Target, the REDY-like protein HapK from Burkholderiales: MKKYLTIAMTNAAEGREADYNDWYENQHVFDVLAIPGVKSAQRFRMSDQSRQQLGYRYMALYEIETADITDIHKAIAQRAGTAAMPRSDAVGTDRMFLDYEVISPRITAEEAEAKRPKS

Starting binder, a 78-residue minibinder: GEEEEEEEEERLEKLLKELKELLEILEEKGEDMDEVWEEIEEIKKSGNPEELIEFVQDMLNDITFYLFFGVEEEEQKR

Modelled complex:
């Protein structure tokens, strides 16, 4: 089994932000989580205070555990546009999808402080 | 080096395999992918593996976008 962080950066279609967010929060996130191997999801909006601005206002992060990431891609391909994963026309045309493989354990600030050498 | 070339060839093979699988799923759903298949063969004839990798990655991204979110106008007919 391998662990991934999958990043979906998206925009709402012009004038459709409320519909886009409603669909994403109340439908789409759960449909993606229903795919075996998808372990968690969280949605983000780019901060107005970010020093760098990409052309994507929204981002979803998914933690995934799978032997082969393409199994997740195939599951989405089979489910998208069906009752298992309805589409929305409120999603804009500019999008980016990235899969990053986990190469280290997750470390919290508490764990890091407990392990720091004392000076 | 030689390891990087072998990894690049293995990467291309995996990307093509995935693209083929996704194209087949789209065809099962009623989409016409003939132009995409033709372009893959045309770029393969060029013998430029970097161009093929770039095309395959672009197509996988476009297909993934379509599958995740769809852009078709279900009721926009003239």
């Amino acid at each position: 089994m391998k662990k991934y962080l999958t990043i979906a950066m998206t925009n709402a279609a012009e004038g459709r932000e409320a519909d886009y967010n409603d669909w994403y929060e109340n439908q789409h996130v759960f449909d993606v989580l229903a795919i075996p191997g998808v372990k968690s999801a969280q949605r983000f909006r780019m901060s107005d205070q970010s020093r760098q601005q990409l052309g994507y206002r929204y981002m979803a992060l998914y933690e995934i555990e799978t032997a082969d990431i393409t199994d997740i891609h195939k599951a989405i391909a089979q489910r998208a546009g069906t009752a298992a994963m309805p589409r929305s026309d409120a999603v804009g045309t500019d999008r980016m999808f990235l899969d990053y493989e986990v190469i280290s354990p997750r470390i919290t600030a508490e764990e890091a402080e407990a392990k720091r050498p004392k000076s | 080096g030689e390891e990087e070339e072998e990894e690049e060839e293995e990467r291309l093979e995996k990307l093509l395999k995935e693209l083929k699988e996704l194209l087949e799923i789209l065809e099962e759903k009623g989409e016409d992918m003939d132009e995409v298949w033709e372009e893959i063969e045309e770029i393969k004839k060029s013998g430029n593996p970097e161009e093929l990798i770039e095309f395959v990655q672009d197509m996988l991204n476009d297909i993934t976008f379509y599958l995740f979110f769809g852009v078709e106008e279900e009721e926009q007919k003239r």

The binder's first helix lay against a target helix bearing Thr70, Lys74 and Ala77. The end of its third helix reached the target's Ile76, Val91, Arg95 and Phe97. All structures and binding effects here, however plausible, were computed rather than measured. Each variant changed binder residues in the template, the best design so far.

## Variant 1

Ile25 to Gly was paired with Thr64 to Val. Ile25 had rested on the target's Ala77 and Gln78, while Thr64 grazed its Phe97. The variant was a poorer predicted binder. No reliable pose emerged, perhaps because glycine removes packing and weakens helices.

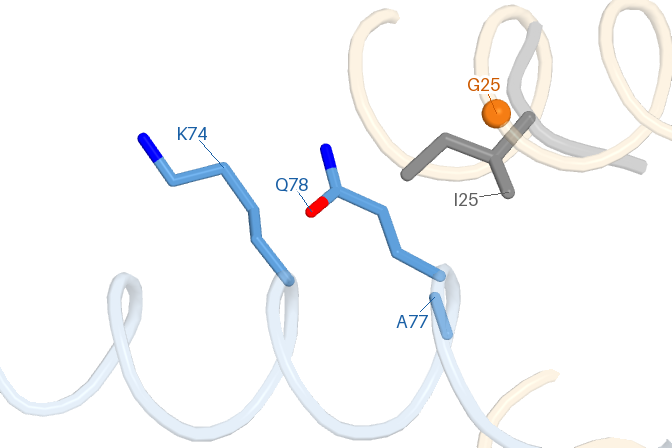
Ile25 to Gly near the target's Lys74, Ala77 and Gln78, with the old side chain gray, the new orange and target residues blue. The close-ups each come from a single predicted structure, whose polar contacts are dashed; the text goes by what most predictions agree on, which may be fewer bonds.

## Variant 2

Glu5 to Leu altered a first-helix position without lasting target contact. The prediction was essentially unchanged. Leucine also stayed clear of the target, and the template was kept.

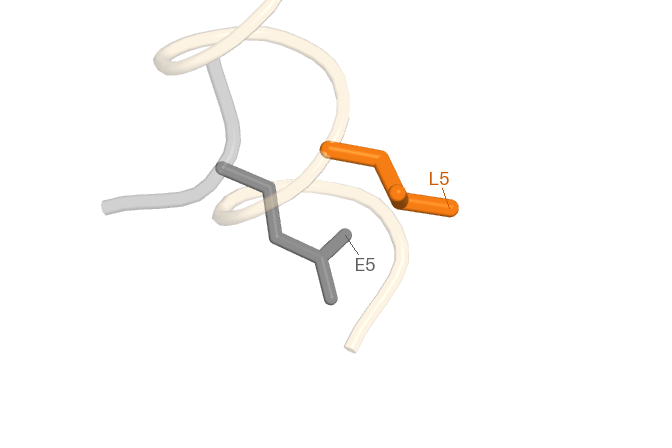
Glu5 to Leu, with no target residue close enough to draw.

## Variant 3

The changes were Leu22 to Ile, Asp32 to Asn and Phe68 to Leu. Leu22 had touched the target's Lys74, Phe68 its Ile76 and Phe97, and the loop residue Asp32 nothing consistently. The calculation favored this variant, which became the template. Both new nonpolar residues kept those partners, and binder Lys29 no longer sat near target Arg87. Reduced repulsion may have helped, but no single change could be credited.

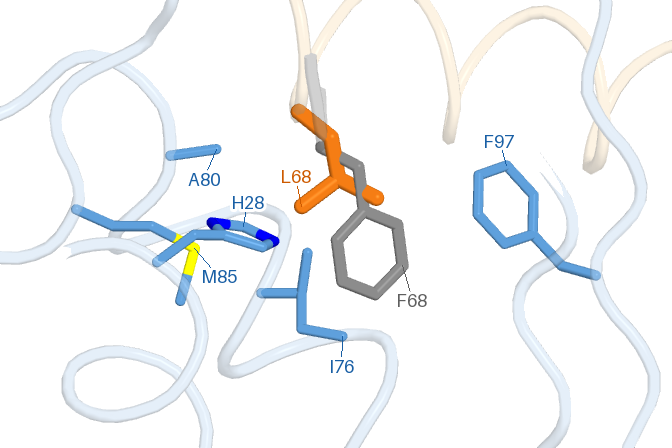
Phe68 to Leu among the target's His28, Ile76, Ala80, Met85 and Phe97.

## Variant 4

Leu67 to Arg accompanied Phe69 to Tyr. Leu67 had touched the target's Ala77, with a backbone hydrogen bond to its Arg87; Phe69 had met its Thr10, Trp23, Val91 and Phe97. The variant came out level in the prediction and was not adopted. The pose shifted, and tyrosine gained target His28 and a backbone bond to Ser88. Lost packing, and the new arginine's like charge beside Arg87, may have offset this.

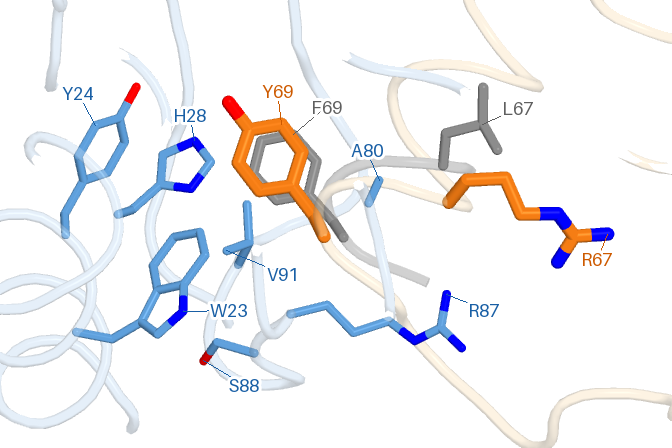
Phe69 to Tyr and Leu67 to Arg near the target's Trp23, His28, Arg87 and Ser88.

## Variant 5

Glu18 to Asp came with Lys45 to Gly. Glu18 had touched the target's Thr70 and hydrogen-bonded to its His73; Lys45, in the second helix, had no steady partner. By the model, binding was less likely. The shorter aspartate bonded to Thr70 instead and lay near target Asp68. That repulsion, or glycine in a helix, may have outweighed a new salt bridge from binder Lys14 to Asp68.

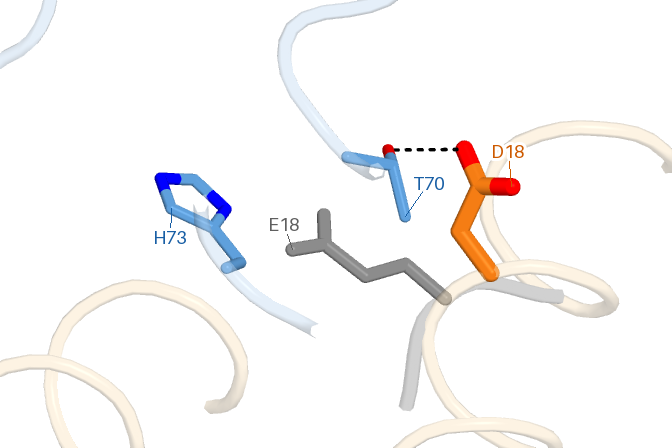
Glu18 to Asp beside the target's Thr70 and His73.

## Variant 6

Lys29 to Val replaced a side chain hydrogen-bonded to the target backbone at Ala77 and Ala80. The calculation strongly disfavored it. No dependable pose remained. Lysine's amine probably capped the exposed carbonyls at the end of the target helix, which valine cannot do.

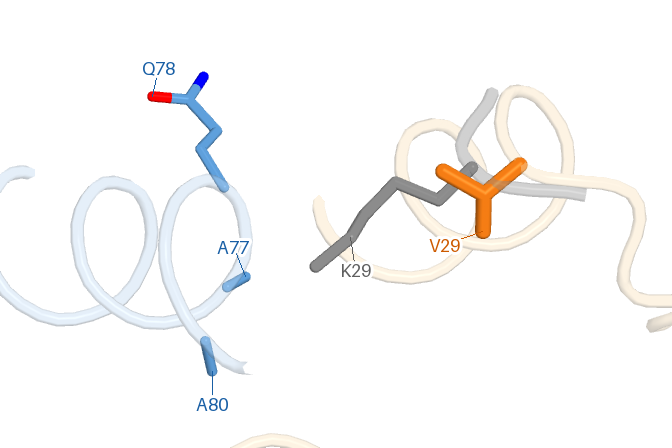
Lys29 to Val near the target's Ala77, Gln78 and Ala80.

## Variant 7

This variant combined Glu21 to Met, Ile22 to Arg and Glu72 to Thr. Glu21 and Ile22 had both touched target Lys74, the former through a salt bridge; Glu72 had no regular partner. It came out far behind in the prediction. The pose was uncertain, plausibly because Lys74 lost a negative neighbor and gained a positive one.

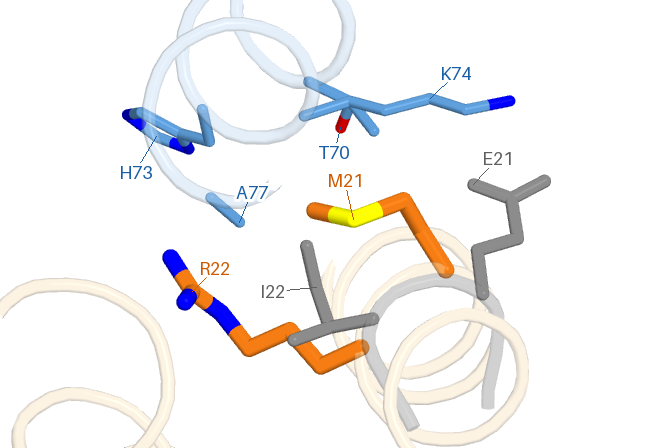
Glu21 to Met and Ile22 to Arg near the target's Thr70, His73, Lys74 and Ala77.

## Variant 8

Phe65 to Leu changed a third-helix residue lying against the target's Thr93 and Arg95. The result was a better predicted binder and the new template. Leucine kept Arg95 and exchanged Thr93 for Met96, although binder Phe69 lost target Phe97. The smaller side chain may have fitted more closely against the target strand.

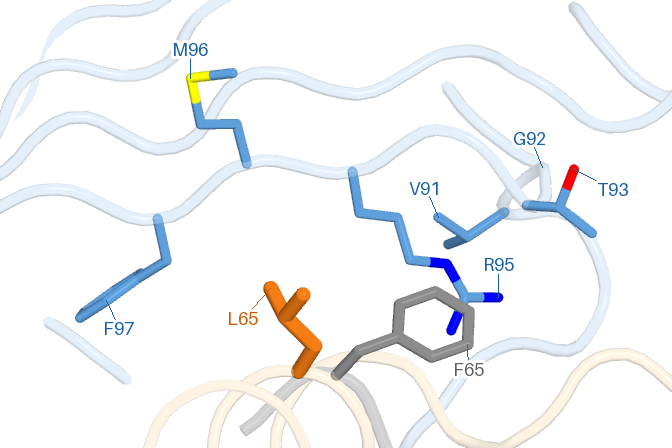
Phe65 to Leu beside the target's Thr93, Arg95, Met96 and Phe97.

## Variant 9

Leu65 to Val was joined by Glu72 to Leu. Leu65 had contacted the target's Arg95 and Met96, and Glu72 now touched its Thr93. The calculation disfavored the pair. Valine, apparently too short, kept only Arg95, and Leu72 lost its partner.

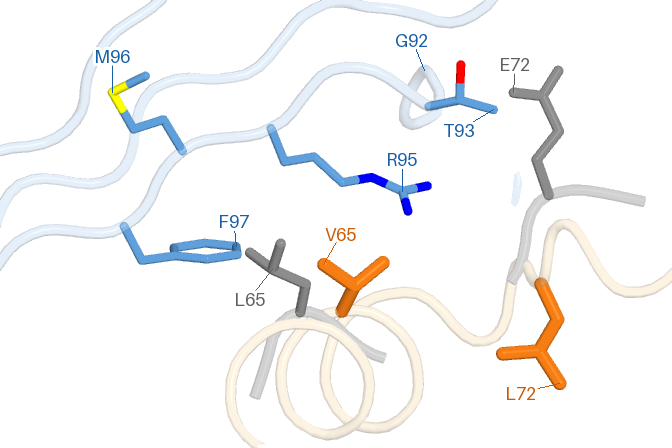
Leu65 to Val and Glu72 to Leu near the target's Thr93, Arg95 and Met96.

## Variant 10

The changes were Lys29 to Ile, Tyr66 to His and Glu74 to Tyr. Lys29 had bonded to the target helix and touched its Gln78, Tyr66 had a backbone bond to target Arg87, and Glu74 had no steady contact. The variant was less likely to bind, by the model. Ile29 lost contact and His66 only brushed Arg87, so missing hydrogen bonds were the likely cost.

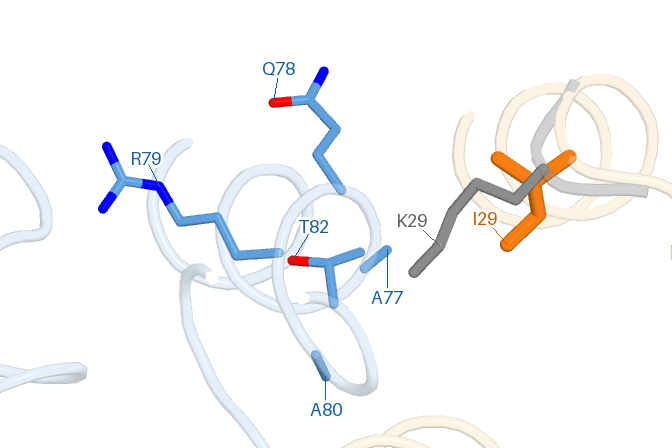
Lys29 to Ile near the target's Ala77, Gln78 and Ala80.

## Variant 11

Lys29 to Glu, Leu68 to Phe and Phe69 to Pro came together. Lys29 had bonded to the target backbone, Leu68 had touched the target's Ile76 and Phe97, and Phe69 its Thr10, Trp23, Val91 and Arg95. This was a much poorer predicted binder. No convincing pose formed. Glutamate cannot donate hydrogen bonds to carbonyls, and proline removes the aromatic ring and constrains the backbone; either might have sufficed.

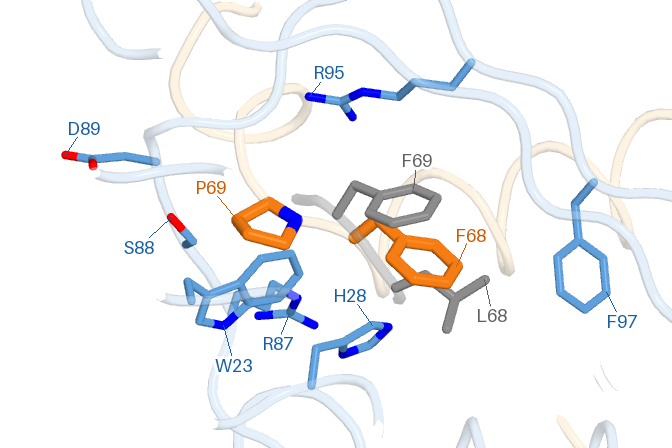
Phe69 to Pro and Leu68 to Phe, laid onto the template's pose, near the target's Trp23, Arg95 and Phe97.

## Variant 12

Leu68 to Ala trimmed the side chain touching the target's Ile76 and Phe97. It came out behind in the prediction. Alanine reached neither, and binder Leu67 lost its bond to target Arg87, suggesting that this nonpolar patch needed filling.

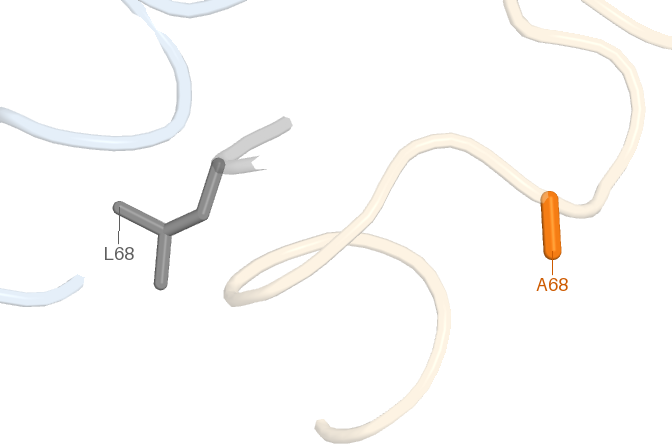
Leu68 to Ala, with the old binder laid onto the new pose and no target residue close enough to draw.

## Variant 13

Leu68 to Asp put a charge at the position facing the target's Ile76 and Phe97. The calculation disfavored it. Aspartate left the patch and only skimmed target Arg87, probably because a carboxylate is costly to bury against nonpolar groups.

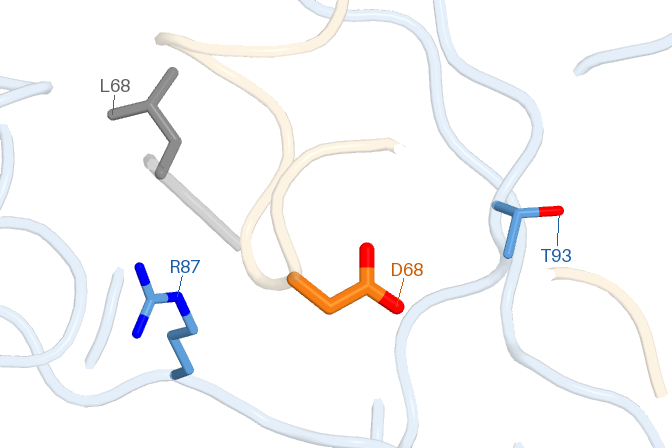
Leu68 to Asp near the target's Arg87 and Thr93, with the old binder laid onto the new pose.

## Variant 14

Ile25 to Val shortened a residue resting on the target's Lys74, Ala77 and Gln78. By the model, binding became less likely. Valine kept these partners, but binder Glu21 lost its salt bridge to Lys74, and binder Lys29 its packing on Gln78. Isoleucine's extra carbon may have positioned the helix for its neighbors.

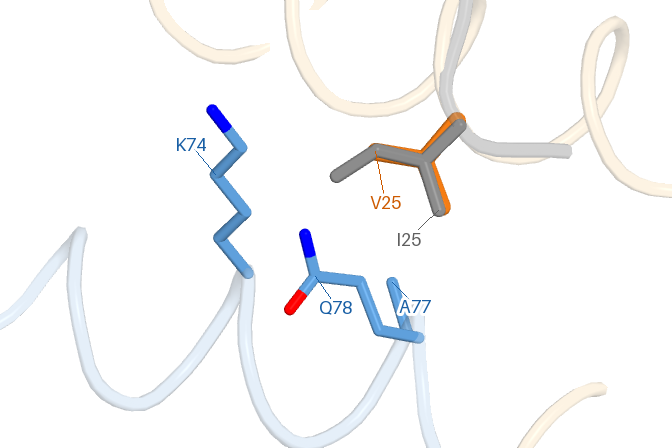
Ile25 to Val against the target's Lys74, Ala77 and Gln78.

## Variant 15

Leu67 to Arg was paired with Phe69 to Trp. Leu67 had touched the target's Ala77 and Ala80, and Phe69 its Thr10, Trp23, Val91 and Arg95. The variant fell far behind in the prediction. Tryptophan added target His28 and Phe97, but arginine lost both alanines and binder Tyr66 lost its bond to target Arg87. Since Arg67 was tolerated alongside tyrosine on an earlier template, the larger ring was suspect, though contacts alone did not explain so large a drop.

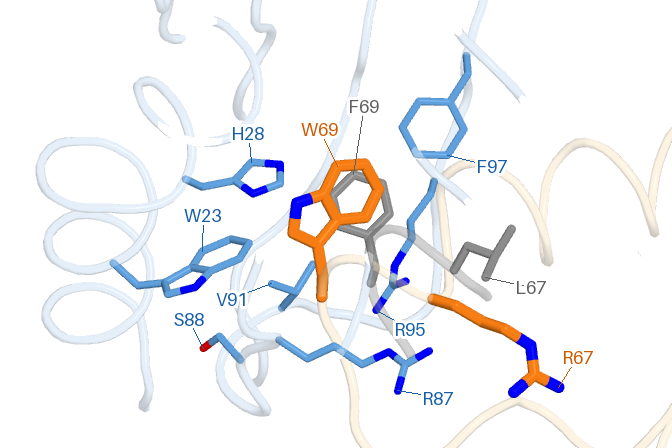
Phe69 to Trp and Leu67 to Arg near the target's Trp23, His28, Arg87 and Phe97.

## Variant 16

Lys29 to Gly and Leu65 to Ala cut back side chains that had engaged the end of the target helix and the target's Arg95 and Met96, respectively. The calculation strongly disfavored them. Glycine made no lasting contact and alanine kept only Arg95, probably loosening both binder helices at the interface.

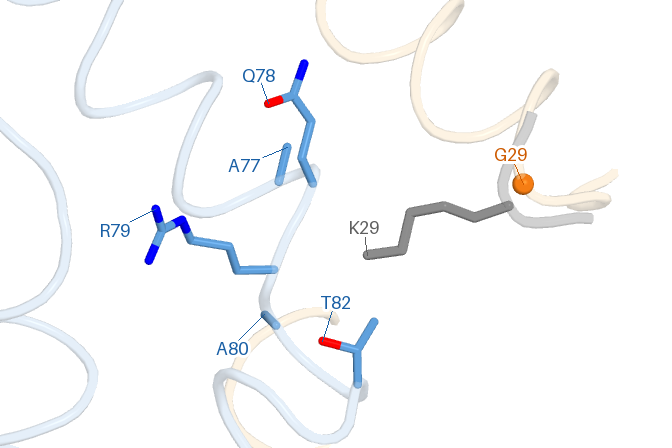
Lys29 to Gly near the target's Ala77, Gln78 and Ala80.

## Variant 17

Thr64 to Ile accompanied Tyr66 to Phe. Thr64 had touched target Phe97, and Tyr66 had a backbone bond to target Arg87. The variant came out ahead in the prediction and became the template. Ile64 added target Ile76 while Phe66 kept the bond; binder Leu65 gained target Phe97, and binder Phe69 gained target Tyr24. Fuller nonpolar packing was the likely reason, though the changes were not separated.

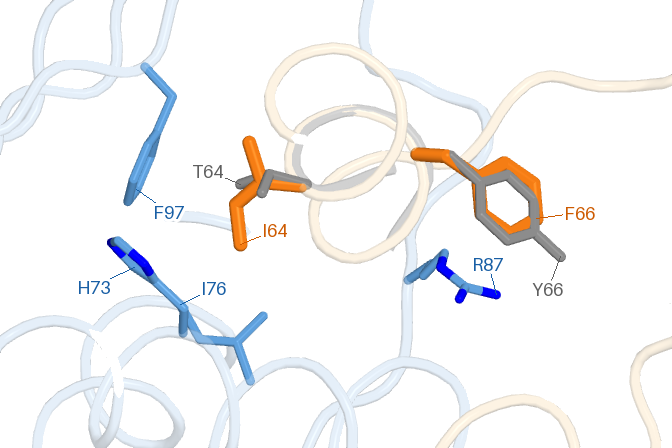
Thr64 to Ile and Tyr66 to Phe near the target's His73, Ile76, Arg87 and Phe97.

## Variant 18

Ile22 to Asn came with Leu65 to Asn. Ile22 had touched the target's Lys74 and Ala77, and Leu65 its Arg95, Met96 and Phe97. Binding was far less likely, by the model. Asn22 barely reached Ala77, Asn65 kept only Arg95, and binder Glu21 lost its salt bridge. A new hydrogen bond to Arg95 apparently could not repay the lost packing.

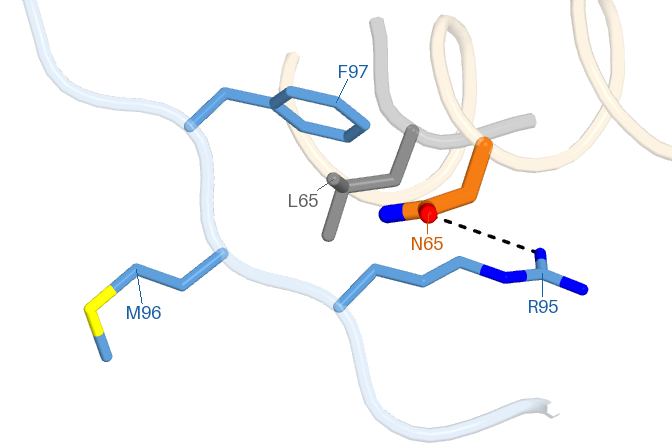
Leu65 to Asn beside the target's Arg95, Met96 and Phe97.

## Variant 19

The changes were Ile25 to Val, Phe66 to Ile and Phe69 to Asp. Ile25 had rested on the target helix, Phe66 had bonded to target Arg87, and Phe69 had touched the target's Thr10, Trp23, Tyr24, Val91 and Arg95. The result was a far poorer predicted binder. Val25 lost target Lys74, Ile66 lost the bond, and Asp69 kept only Arg95. Its new salt bridge there seemed a poor exchange for the ring's packing.

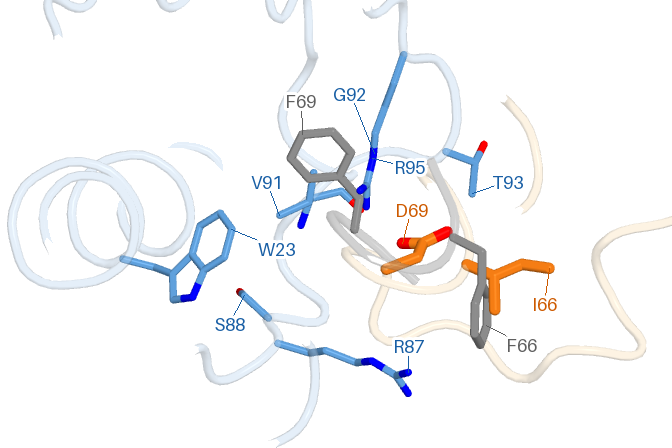
Phe69 to Asp and Phe66 to Ile near the target's Trp23, Arg87, Val91 and Arg95.

## The final design

The best design was variant 17: GEEEEEEEEERLEKLLKELKEILEILEEKGENMDEVWEEIEEIKKSGNPEELIEFVQDMLNDIILFLLFGVEEEEQKR

It carried Leu22 to Ile, Asp32 to Asn, Thr64 to Ile, Phe65 to Leu, Tyr66 to Phe and Phe68 to Leu. It was a far better predicted binder than the starting design, with a confidently modelled interface.

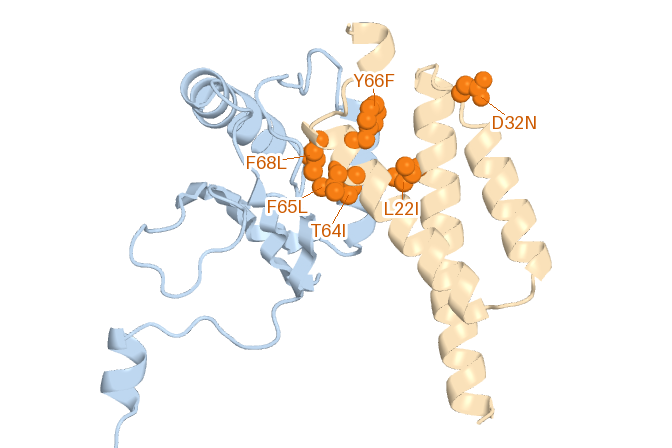
The final complex, with the target pale blue, the binder pale orange and side chains differing from the start as orange spheres.

On the binder's first helix, the predictions favored Glu18 reaching target His73, Glu21 pairing with target Lys74, isoleucines at 22 and 25 against the target helix, and Lys29 bonding to the backbone at its end. On the third helix, they favored Ile64, Leu65 and Leu68 around target Phe97, backbone bonds from 66 and 67 to target Arg87, and a phenylalanine-sized ring at 69 beside target Trp23 and Val91. They disfavored replacing Lys29, shortening Ile25 or Leu68, and making the nonpolar positions polar or charged, even when that added a hydrogen bond or salt bridge.